Mutating a Helical Minibinder Against an Endonuclease-Like Domain

The target was a restriction endonuclease type II-like domain-containing protein from Micromonosporaceae: MTDFQRAVHRRLTAAGLRAVPQFRIGNFKVDFMIATPDGRRLAVECDGDSYHGAEAFAHDLRRQAILERVGNCVFVRLRASVFHRDPDAAMRPVWERAEELGLIVTSRADT

The starting design was a 71-residue minibinder: MSRKRRRMRRKLMRLLMTASEENYPPILKLVKAFIAYLKKHAPDDPETRRDLKTFELVARALEDRIRRRQQ

Computed backbone of the complex, before any changes:
């Protein structure tokens, strides 16, 4: 687990969320998976800042859509540079999607 | 490749590398604008064909993601 992943995990835990690291969906792994009352799981991916071009970006979005269908989950992707610059703002979409899926988020440091 | 084309391409690559999902709709508009620019102004050479193919894939992926989020 990278330092970025560890920092995200600490914030998920502090918010009262039970994140399973390196969760498997078929042949794929996602960085964190969180069960929700909605019945869909919340998947959090911690991406580095390197895309190997625009084609890689498009491929990753298509992969994400497949994983959401197969794994019955909703993805939130975090970028290392965005998180490093303002971690509270970077986590806000995670809190929003968690609440939409019925989770109670107890630590919104920027609210 | 012209200076304007290179600047537009670099801006798009930077935006794609750092975008959050809430910013996908305006990024999609810029991707479509770049595709239109290439079709209108760029020569028919291997570099242009590669850029069109790549950014058309990006546009399609963004459209699909935006649509899926609205459901």

The site centered on a target helix bearing Ala54, Phe57, Leu61 and Glu68, with Phe75 on a strand and Arg97 on another helix nearby. All three binder helices reached this surface. Every statement about binding rests on a predicted interface, so structures and outcomes alike were computed, not measured. Each candidate was built from the current lead, initially the starting design, and compared with it.

The first candidate was E21R+R65I. Binder Glu21 grazed target Gln64 and Phe75, while binder Arg65 formed a salt bridge with target Glu68 and a hydrogen bond to the Phe75 backbone. The pair was computed to be highly unfavorable, and no reliable complex emerged. Isoleucine cannot make those polar bonds, and position 21 reversed its charge, but the two effects could not be separated.

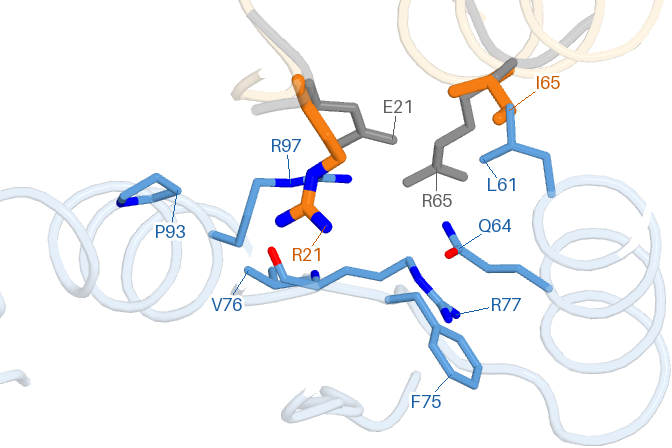
E21R+R65I overlaid on the earlier pose near target Gln64, Phe75 and Arg97, with old side chains in gray, new ones in orange and target residues in blue. Here and below, any dashes link polar atoms that lie close in one sampled model; a bond that most other predictions lack is treated as absent in the text.

F55D+L62R altered two residues of the third helix: Phe55, which rested on target Ala54, and Leu62, which lay against target Phe57. It ranked far worse, with no dependable placement. Both mutations brought charge to nonpolar contacts, where shedding water is costly, and either could have been responsible.

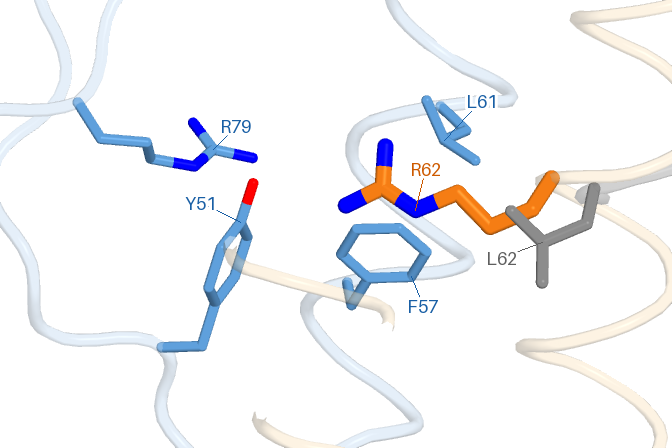
L62R overlaid on the earlier pose, with target Tyr51, Phe57, Leu61 and Arg79.

L16A shortened a first-helix leucine that touched target Ala54 and Phe57. This was expected to hurt, and the binding mode became uncertain. A methyl group probably could not fill the space the leucine had occupied.

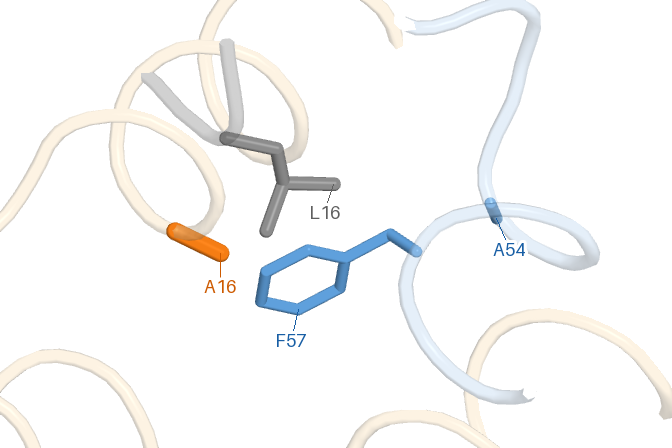
L16A beside target Ala54 and Phe57.

R50K replaced a third-helix arginine that had no consistent contact with the target. The ranking was essentially unchanged. Lysine kept the positive charge and likewise found no steady partner, and the mutation was not retained.

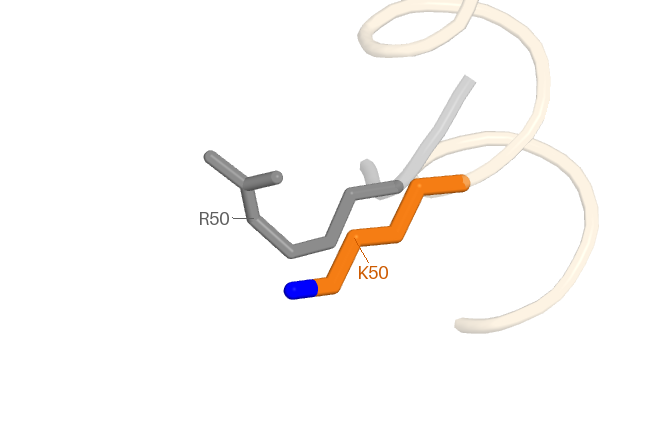
R50K, with no target residue close enough to be drawn.

On the second helix, Y24V removed a ring that lay across target Phe57 and Leu61. The candidate ranked much worse and could not be positioned with confidence. Valine is hydrophobic too, but it presumably lacked the reach and breadth to cover those residues.

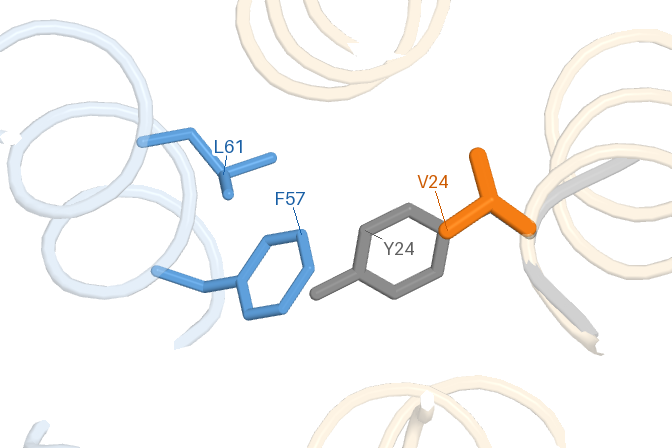
Y24V overlaid on the earlier pose, with target Phe57 and Leu61.

M13N+M17K exchanged two first-helix methionines. Met13 sat against target Gly53 and Ala54, and Met17 only brushed target Tyr51 and Arg79. The pair was computed to be favorable and became the current lead. Asn13 both hydrogen-bonded to Tyr51 and nestled against it; Lys17 also leaned on Tyr51, and its backbone made a hydrogen bond with Arg79. A tyrosine offers polar groups as well as a flat ring, which may explain why these side chains suited it, although neither mutation was tested alone.

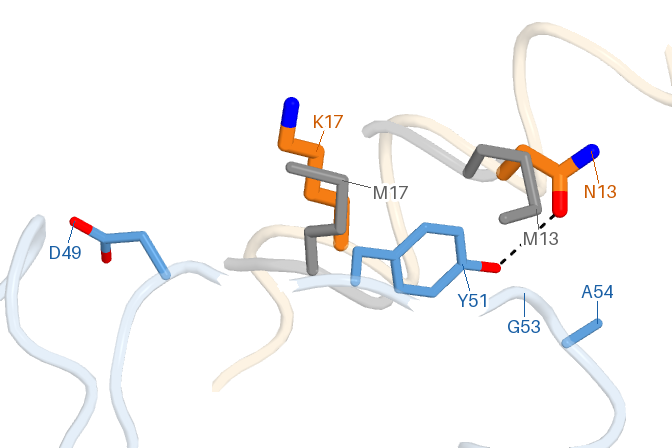
M13N+M17K near target Asp49, Tyr51, Gly53 and Ala54.

Next came D64E+R65L. Binder Asp64 had no steady target partner, while Arg65 kept its bonds to target Glu68 and Phe75 and lay near the like-charged target Arg97. The combination was expected to hurt badly, and it yielded no trustworthy complex. The loss of arginine's bonds was one possible cause and the longer acid at 64 another.

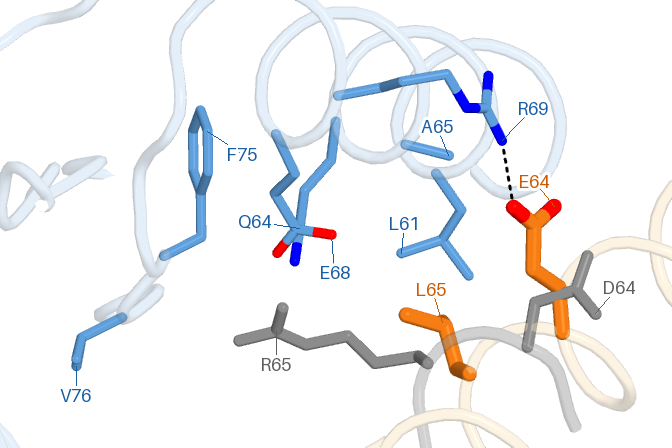
D64E+R65L among target Leu61, Gln64, Ala65, Glu68 and Phe75.

L62R was then tried alone, again replacing the leucine against target Phe57. It ranked far worse, with no settled pose. This mutation was thus sufficient to disrupt the modelled interface, probably by forcing a charge into a hydrophobic patch. The separate effect of F55D remained unknown.

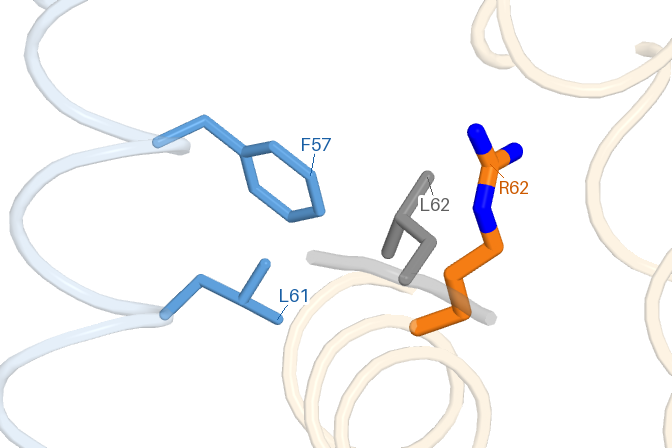
L62R beside target Phe57 and Leu61.

N13V+R69E changed the asparagine bonded to target Tyr51 and a binder arginine that just reached target Arg97. The outcome was computed to be unfavorable. Neither new residue held a steady contact, binder Arg65 lost its bond to the Phe75 backbone, and binder Arg68 came near the like-charged target Arg69. Valine's inability to hydrogen-bond to Tyr51 may have contributed, and the new glutamate gained no salt bridge with Arg97 in return.

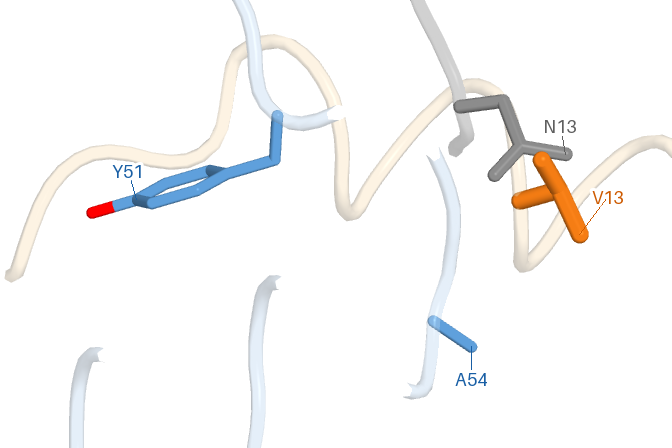
N13V beside target Tyr51 and Ala54.

F55Y+R65Q added a hydroxyl to the ring on target Ala54 and neutralized the arginine bonded to Glu68 and Phe75. It ranked about level with the current lead and was not kept. Tyr55 still rested on Ala54, while Gln65 touched target Leu61 and hydrogen-bonded to Gln64 and Glu68. Binder Ala19 gained contact with target Phe57, but Tyr24 lost it, binder Ala61 left target Ala58, and binder Arg68 again approached target Arg69. Gains and losses seemingly balanced, suggesting that the salt bridge from position 65 was replaceable.

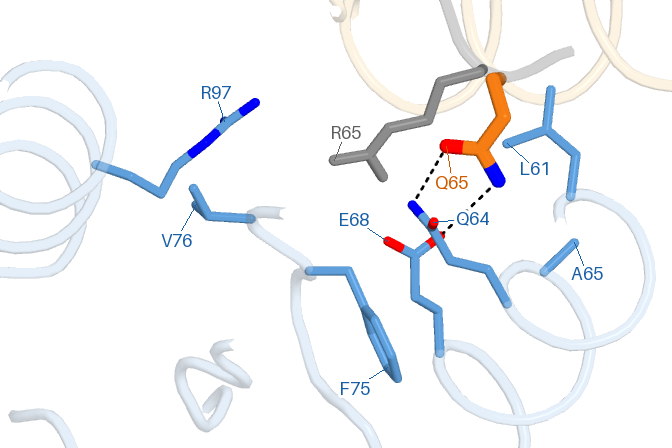
R65Q among target Leu61, Gln64, Glu68, Phe75 and Arg97.

R65L by itself removed the same arginine, with its bonds to Glu68 and Phe75 and its proximity to Arg97. It was expected to help greatly and became the current lead, retaining M13N+M17K. Leu65 scarcely touched target Gln64, but its neighbors rearranged. Binder Arg69, one helical turn along, took over both the Glu68 salt bridge and the Phe75 backbone bond, and Leu62 gained contact with target Leu61, although binder Ala61 left target Ala58. The benefit probably came from this reseating of the helix more than from the leucine's own contacts. The result also pointed to D64E as the liability in D64E+R65L, for reasons the contacts did not reveal.

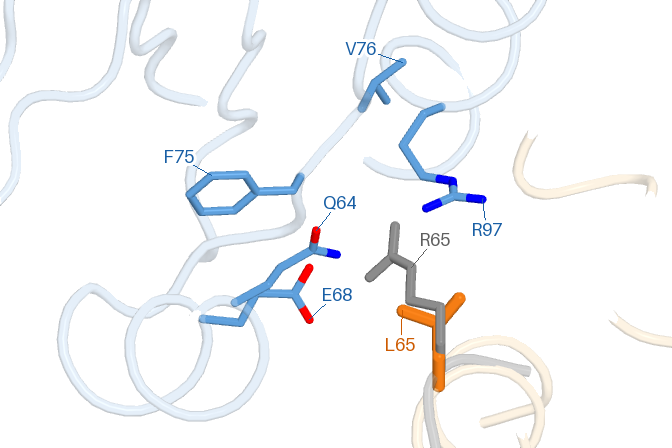
R65L near target Gln64, Glu68, Phe75 and Arg97.

In this lead, binder Glu21 formed a salt bridge with target Arg97, and Asp64 grazed target Ala65. E21P+D64E changed both and ranked far worse, leaving the placement unresolved. Proline cannot form that bridge, but D64E was already suspect, so either might have accounted for the drop.

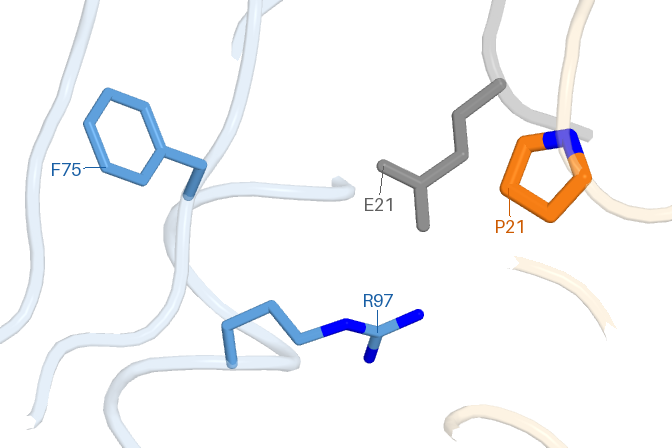
E21P near target Phe75 and Arg97.

L16A was revisited at a point when Leu16 touched target Tyr51 as well as Ala54 and Phe57. It was computed to be strongly unfavorable, again without a reliable complex. Both tests suggested that this spot needed more nonpolar bulk than alanine supplies.

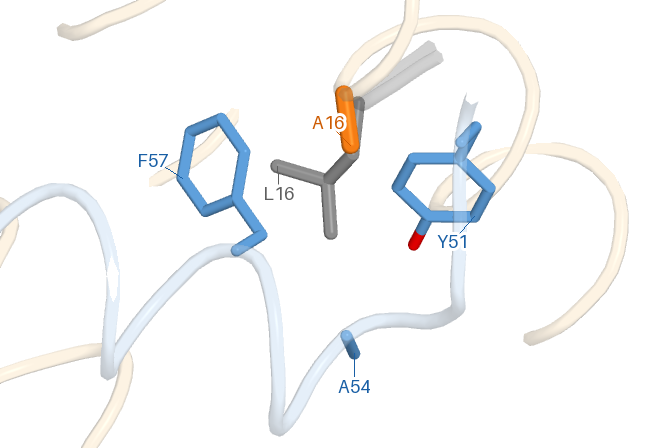
L16A overlaid on the earlier pose, with target Tyr51, Ala54 and Phe57.

L57I swapped a third-helix leucine, in only light contact with target Ala58, for its isomer. The ranking fell steeply and the pose became uncertain. So slight a contact did not explain this; isoleucine's branching near the backbone may have disturbed the binder's own helix or packing.

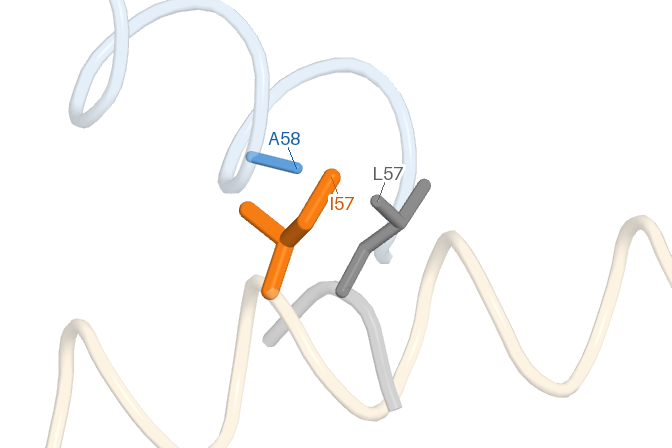
L57I beside target Ala58.

E21P alone removed the glutamate paired with target Arg97. It was expected to hurt severely, and no convincing complex formed. The lost salt bridge was a plausible cause, but proline also constrains the backbone and might have distorted the second helix.

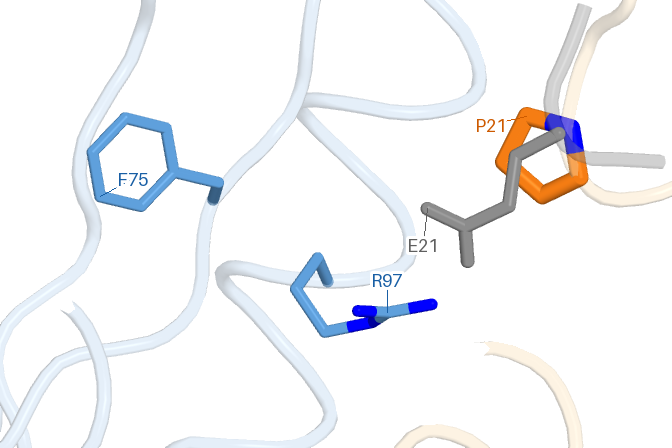
E21P overlaid on the earlier pose, with target Phe75 and Arg97.

E21P+T54I combined removal of that bridge with replacement of binder Thr54, which sat against target Ala54 and Glu55. It ranked far worse and had no dependable pose. Since E21P had done the same alone, little could be learned about isoleucine at 54.

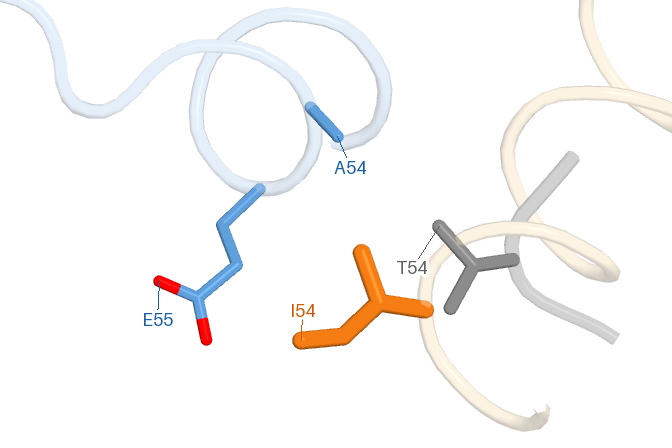
T54I beside target Ala54 and Glu55.

The best design carried M13N+M17K+R65L and ranked far better than the start, with a confidently predicted interface: MSRKRRRMRRKLNRLLKTASEENYPPILKLVKAFIAYLKKHAPDDPETRRDLKTFELVARALEDLIRRRQQ

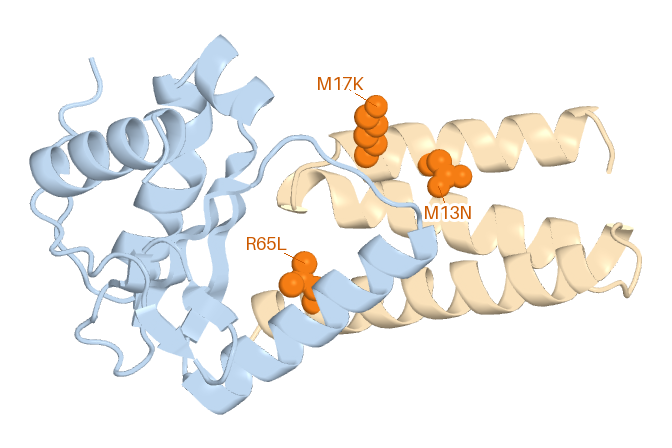
The final complex, with the target in pale blue, the binder in pale orange and the side chains that differ from the start as orange spheres.

For this target, the predictions favored a nonpolar center with polar edges. Binder Leu16, Tyr24, Val58 and Leu62 gathered around target Phe57, with Thr54 and Phe55 on target Ala54 and binder Ala61 on target Leu61. Positions 16 and 24 appeared to need large side chains, 62 a nonpolar one, and 55 accepted either aromatic ring tried. At one edge, the favored pairing was Asn13 and Lys17 against target Tyr51. At the other, it was an acid at 21 facing target Arg97, with binder Arg68 and Arg69 engaging target Glu68 and leucine at 65 apparently letting Arg69 reach the Phe75 backbone. The predictions argued against shrinking Leu16 or Tyr24, charging position 62, and introducing proline at 21, isoleucine at 57 or, less directly, glutamate at 64.